Nanobody edits against peptidyl-prolyl cis-trans isomerase C

The target is peptidyl-prolyl cis-trans isomerase C: MAKTAAALHILVKEEKLALDLLEQIKNGADFGKLAKKHSICPSGKRGGDLGEFRQGQMVPAFDKVVFSCPVLEPTGPLHTQFGYHIIKVLYRN

The starting nanobody, numbered sequentially along its chain, is: QLQLVESGGGLVQAGGSMRLSCAASRNIDLYLMGWHRQAPGKQRELVAKILGDVTDYADSVKGRFTISRDNTKNTVYLQMNSLKVEDTAVYYCAAENVLSLRTYWGQGTQVTVSS

Predicted complex (target, then binder):
Amino acid sequence: MAKTAAALHILVKEEKLALDLLEQIKNGADFGKLAKKHSICPSGKRGGDLGEFRQGQMVPAFDKVVFSCPVLEPTGPLHTQFGYHIIKVLYRN
Amino acid sequence: QLQLVESGGGLVQAGGSMRLSCAASRNIDLYLMGWHRQAPGKQRELVAKILGDVTDYADSVKGRFTISRDNTKNTVYLQMNSLKVEDTAVYYCAAENVLSLRTYWGQGTQVTVSS
Repeated sequence: MAKTAAALHILVKEEKLALDLLEQIKNGADFGKLAKKHSICPSGKRGGDLGEFRQGQMVPAFDKVVFSCPVLEPTGPLHTQFGYHIIKVLYRN
Repeated sequence: QLQLVESGGGLVQAGGSMRLSCAASRNIDLYLMGWHRQAPGKQRELVAKILGDVTDYADSVKGRFTISRDNTKNTVYLQMNSLKVEDTAVYYCAAENVLSLRTYWGQGTQVTVSS
């Protein structure tokens, strides 16, 4: 059976900014507000909401983290050619 | 599975203008959108790309071409001004998902610039 998850996402160009945002979120900052302010991905305008997705739909590095990390804890930064990604899993089914 | 359909190509005289459109079958919020072109006997080359509000252009088209997007219509545009004969090519819309890294291509639209 295919597993699913829902998550929030931030994409930024600079590693230093990604690390700063990750620390702020770990210290209680609102993920969605930071996504609206900083994310270069258009989903940032909706607080980074990715909706629900199936296991295997992301690249392996993201997929592994998303389906193993503690729910509601931010993860990252994960690096791709697009920049640095922060993901927070909201739930898994 | 993202489908991309280009439109707006055709014949235009040098110095003229043309606007290409690329309609996506679903929202493009997670995609780097781009236009590429391939002239006869040449390799496909990037023309312009856009992610959110960030744009980038090939040097050969800077100042003449503008990429834009309308997320409410899931559509990306390429406004081409001051067209030159060397802009003659098949123009392809491309979308790269920022999380899966998969790339989707349209079938292309011919742009022919006559002197």

Every structure and binding outcome here comes from prediction, and none has been measured.

Trial 1 applies E96D/V98I to the starting nanobody, the initial parent sequence, and predicted binding is about unchanged. Both positions are in CDR3. Binder E96 hydrogen-bonds to target Q81 and rests against target F82, while the shorter D96 keeps only the F82 contact. Binder I98, a carbon larger than valine, stays on F82 and also reaches target C41. The loss and the gain may cancel, or neither may matter much. Neither edit is kept.

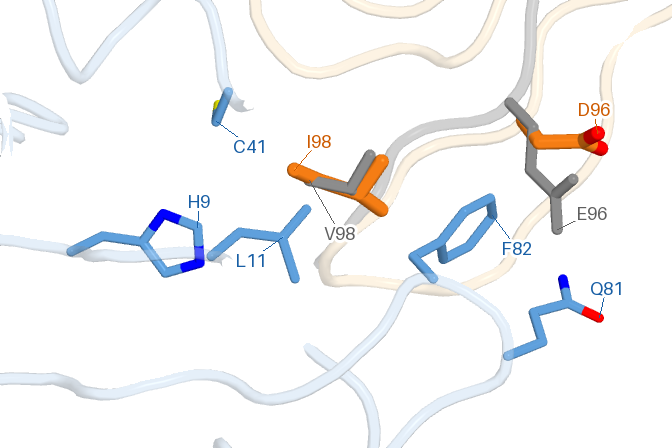
E96D/V98I is shown near target C41, Q81 and F82, with old side chains in gray, new ones in orange and target residues in blue. Here and below, any dashes link polar atoms that lie close in one sampled model; some don't hold up in repeat predictions, and the text doesn't count them.

Trial 2, D29Y/L99V, is predicted to bind far more weakly than the parent sequence and is dropped. Before the edit, binder D29 in CDR1 lies against target P42 and S43 and forms a salt bridge with target R46. Binder L99 in CDR3 nestles among target H9, L50, M58 and F62, and its backbone hydrogen-bonds to that of target V59. The variant cannot be placed reliably on the target, so its contacts are unknown. Tyrosine removes the charge and valine has less reach into a largely hydrophobic pocket, and either could be responsible.

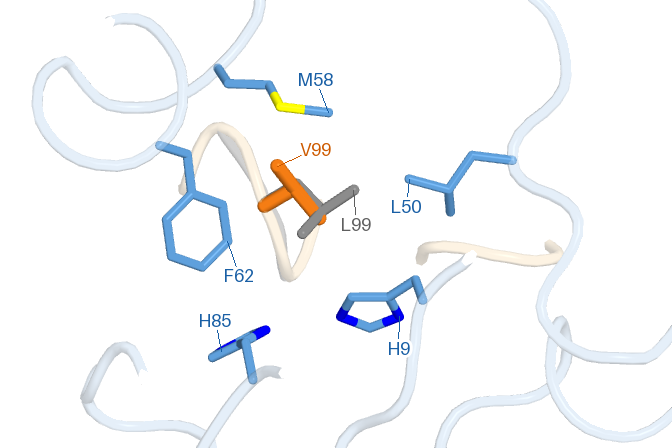
L99V is shown among target H9, L50, M58, F62 and H85.

Trial 3 makes D29Y/L99I, which is also predicted to impair binding severely. No dependable model of the complex emerges, and the parent sequence stands. Isoleucine matches leucine in size but branches closer to the backbone, which might fit poorly beside target M58 and F62. The charge facing target R46 is again missing, however, so the effects cannot be separated.

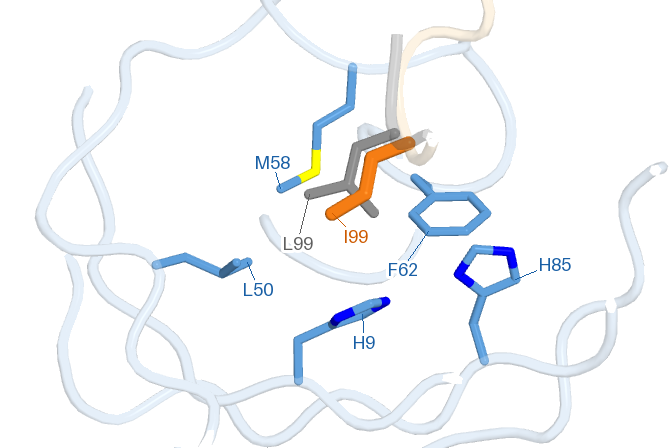
L99I is shown with target H9, L50, M58, F62 and H85.

In trial 4, L51I in CDR2 is predicted to make the nanobody bind more weakly. Binder L51 packs against target I40, whereas I51 only grazes target L11, I40 and P42. Binder V54 picks up a contact with I40, apparently without making up the difference. Since size and hydrophobicity hardly change, side-chain shape is the likely cause. L51 stays.

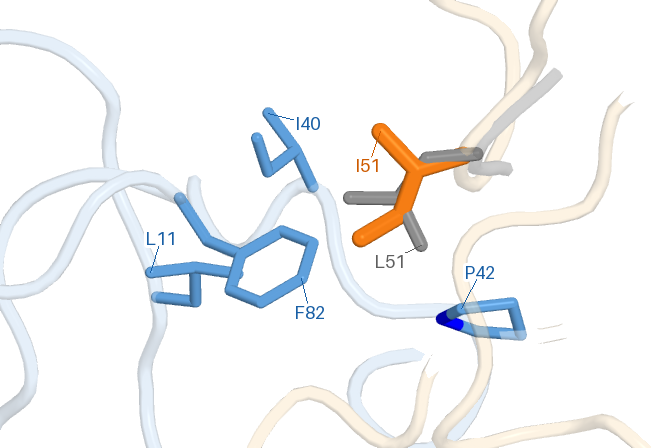
L51I is shown beside target L11, I40, P42 and F82.

Trial 5 combines E96V/L99I and is predicted to impair binding, so the pair is discarded. The variant's position on the target is too uncertain to read contacts from. Valine cannot make the side-chain hydrogen bond that binder E96 offers target Q81, and isoleucine reshapes the residue in the target's hydrophobic pocket. Either edit, or both, may account for the loss.

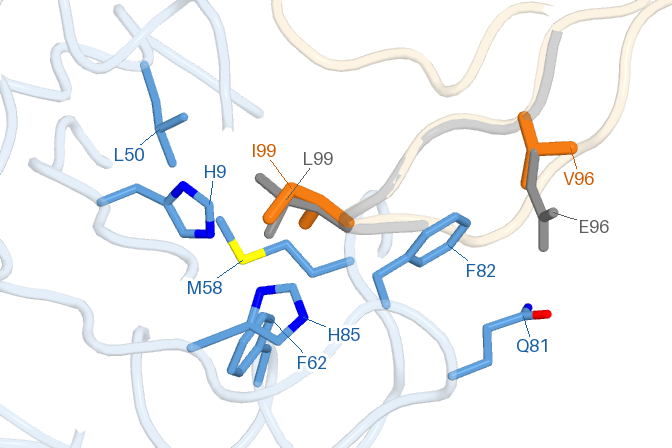
E96V/L99I is shown with target H9, L50, M58, F62, Q81 and F82.

With D29S alone, trial 6 is predicted to bind much more weakly, and no reliable binding arrangement is found. Serine is small and polar but has no negative charge to pair with target R46. This edit isolates binder position 29 and suggests that its salt bridge helps hold CDR1 against the target's helix. The parent sequence keeps D29.

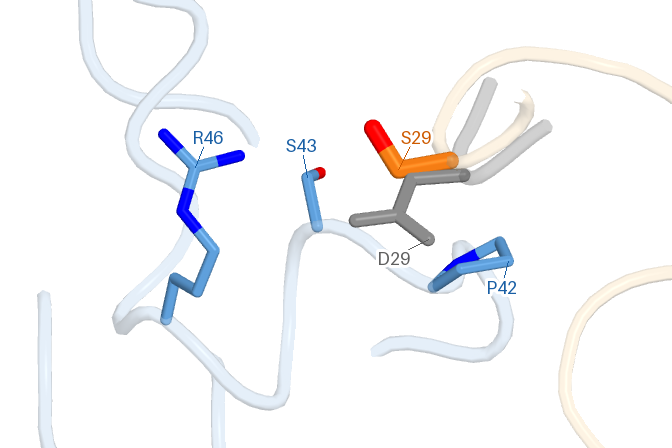
D29S is shown next to target P42, S43 and R46.

Trial 7 is L32I in CDR1, an edit predicted to impair binding greatly. Binder L32 leans on the ring of target F82, and the I32 model is too uncertain to show what replaces that contact. Branching nearer the backbone might disturb the packing or the loop's shape, but the contacts do not explain so large a loss. The edit is not kept.

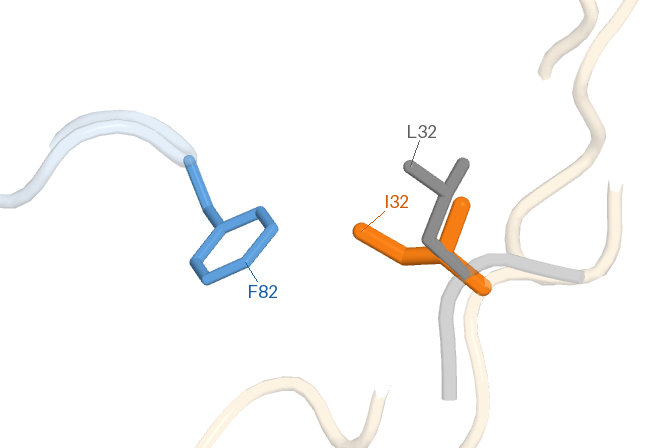
L32I is shown with target F82.

Trial 8 introduces D29G/E96F, and the result is predicted to bind far more weakly. It has no trustworthy placement on the target and is set aside. Glycine removes the carboxylate that pairs with target R46 and may loosen CDR1, while phenylalanine puts a bulky ring where binder E96 hydrogen-bonds to target Q81. The outcome agrees with D29S, although the share due to E96F is unknown.

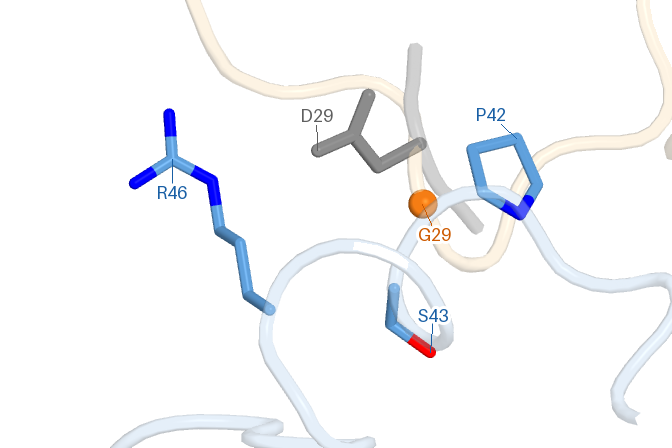
D29G is shown beside target P42, S43 and R46.

For trial 9, L51I/S100L is predicted to impair binding sharply, leaving the parent sequence as it is. Binder S100 in CDR3 only brushes target Q57, M58 and V59, and the variant's contacts cannot be assigned with confidence. L51I alone is already unfavorable. The larger loss here suggests that leucine at 100 adds a cost, perhaps by crowding the loop where binder L99 meets the target's backbone.

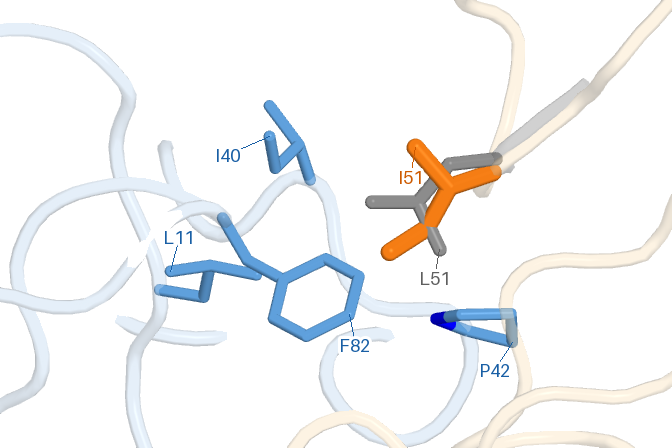
L51I is shown near target L11, I40, P42 and F82.

Trial 10, L101F in CDR3, is predicted to bind more tightly. Binder L101 touches target V59 and F82, and F101 keeps those contacts while extending to target T80 and Q81. The larger, flat ring probably covers more of this surface, and an aromatic side chain is a suitable neighbor for F82. The L101F variant becomes the parent sequence.

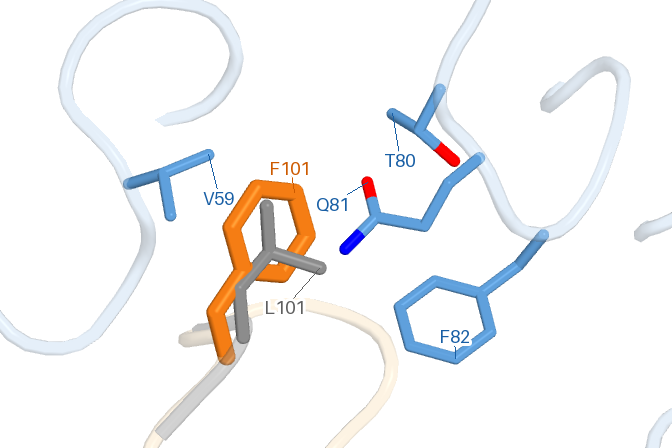
L101F is shown with target V59, T80, Q81 and F82.

Trial 11 adds E96L, which is predicted to impair binding. In the model of this parent sequence, binder E96 contacts target F82 without the hydrogen bond to Q81, and L96 does the same. Nearby, binder F101 loses touch with target Q81. Leucine may shift the local packing, but the contacts at 96 itself offer no explanation. E96 is retained.

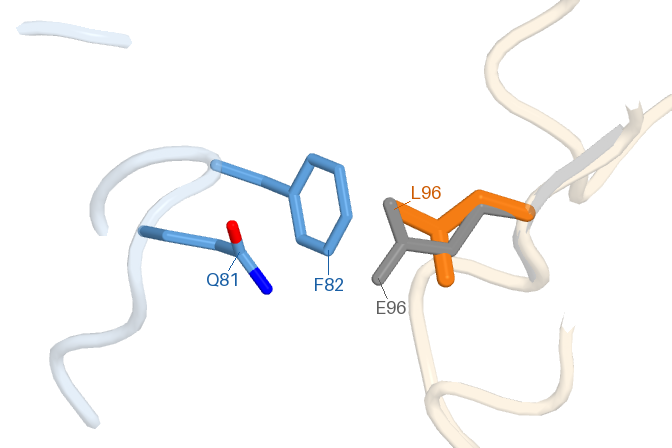
E96L is shown next to target Q81 and F82.

In trial 12, V54I in CDR2 leaves predicted binding much the same. Binder V54 sits against target I40, and I54 reaches target K13 as well. A little extra hydrocarbon against a flexible, charged lysine plausibly adds little, so a new contact need not bring a gain. The edit is not carried forward.

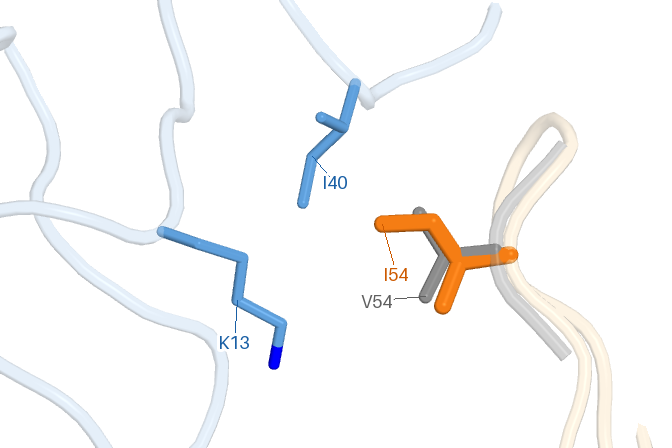
V54I is shown with target K13 and I40.

Trial 13 makes L32E/V98I and is predicted to improve binding. Binder E32 lies against target F82 as leucine did, perhaps through the nonpolar stretch of its side chain, and binder I98 keeps F82 while adding target C41. Elsewhere, binder D29 gives up its packing and a backbone hydrogen bond with target S43, and binder L51 leaves target I40. Fuller packing at 98 may help, but V98I brought no net gain alongside E96D, and neither of the present edits is tested alone. The credit belongs to the pair, which joins L101F in the parent sequence.

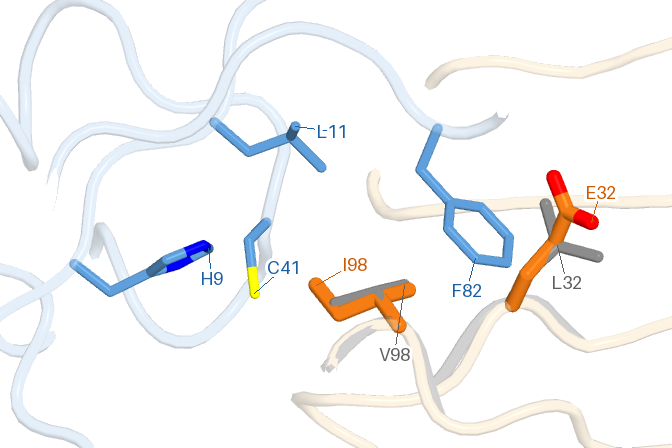
L32E/V98I is shown near target H9, L11, C41 and F82.

With D29I, trial 14 is predicted to bind more weakly than the new parent sequence. Binder I29 still touches target P42, but the salt bridge to target R46 is gone. Because the packing survives, this supports the inference that charge is what aspartate chiefly supplies here. D29 stays.

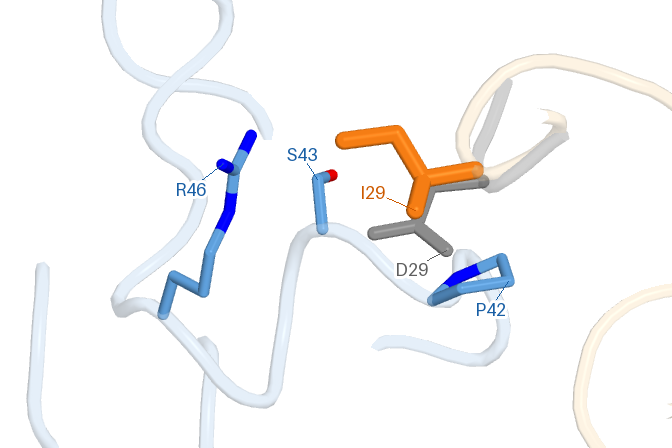
D29I is shown with target P42, S43 and R46.

Trial 15, S100M, is predicted to impair binding and is dropped. Where binder S100 skims target Q57, M58 and V59, M100 settles against Q57, and binder F101 loses its contact with target Q81. A long hydrophobic side chain probably gains little from a polar glutamine and may displace its CDR3 neighbors. That reading also fits the variant containing S100L.

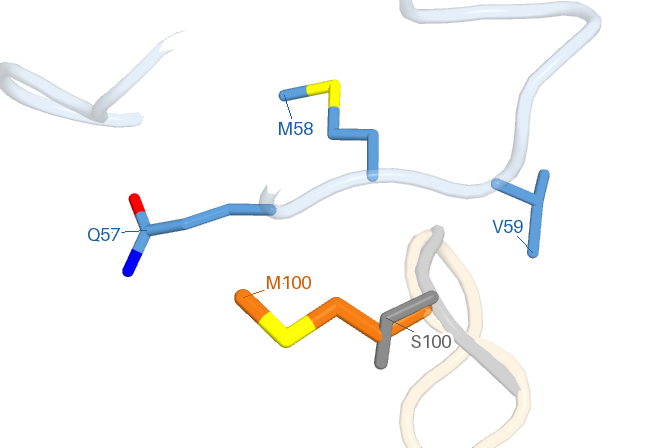
S100M is shown beside target Q57, M58 and V59.

Trial 16 makes E96I, with no appreciable change in predicted binding, so the parent sequence stands. Binder E96 here hydrogen-bonds to target Q81 and touches target F82. I96 keeps only F82, and binder F101 again parts from Q81. These Q81 contacts therefore seem dispensable, and losing the one made by F101 is unlikely to explain E96L or S100M by itself.

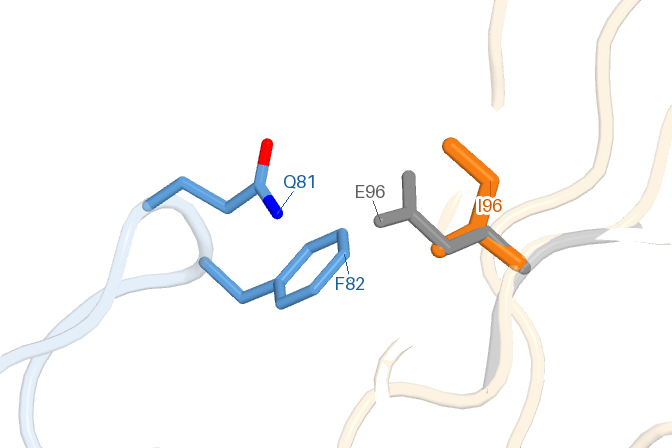
E96I is shown with target Q81 and F82.

The best design overall comes from trial 13, carries L32E/V98I/L101F and is predicted to bind far more tightly than the starting nanobody, with a confidently modelled interface.

Its sequence is: QLQLVESGGGLVQAGGSMRLSCAASRNIDLYEMGWHRQAPGKQRELVAKILGDVTDYADSVKGRFTISRDNTKNTVYLQMNSLKVEDTAVYYCAAENILSFRTYWGQGTQVTVSS

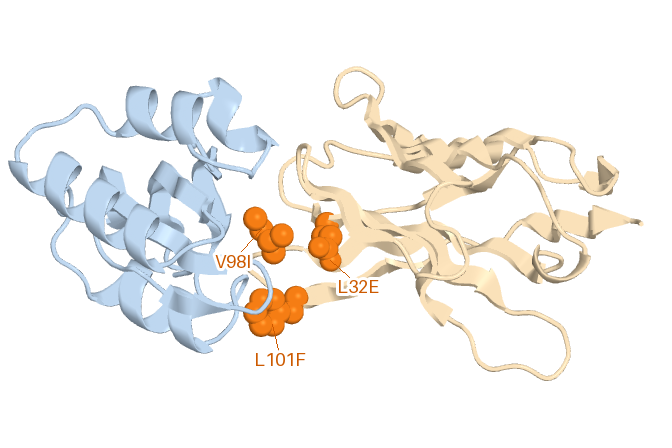
The whole final complex is shown with the target in pale blue, the binder in pale orange and the side chains of L32E/V98I/L101F as orange spheres.

Against this target, the predictions favor a largely hydrophobic CDR3 supported by a charge pair in CDR1. Binder position 29 does best with aspartate facing target R46, and every variant that removes this charge is predicted to bind more weakly. Binder L99 sits against target L50, M58 and F62 and bonds to the backbone of target V59. Leucine is the safest choice there, although its replacements are only tested alongside other edits. Target F82 is the other focus, surrounded by binder E32, L51, E96, I98 and F101. Around it, the predictions favor an aromatic ring at 101 and the combination of glutamate at 32 with isoleucine at 98. Binder L30 and V54 add hydrophobic contacts with target L50 and I40, respectively.

The predictions argue against exchanging leucine for isoleucine at binder positions 32 and 51, conservative as that looks, and against replacing the small S100 with a bulky hydrophobic residue. Binder position 54 accepts valine or isoleucine. Position 96 tolerates some changes, but no variant there is predicted to improve on glutamate.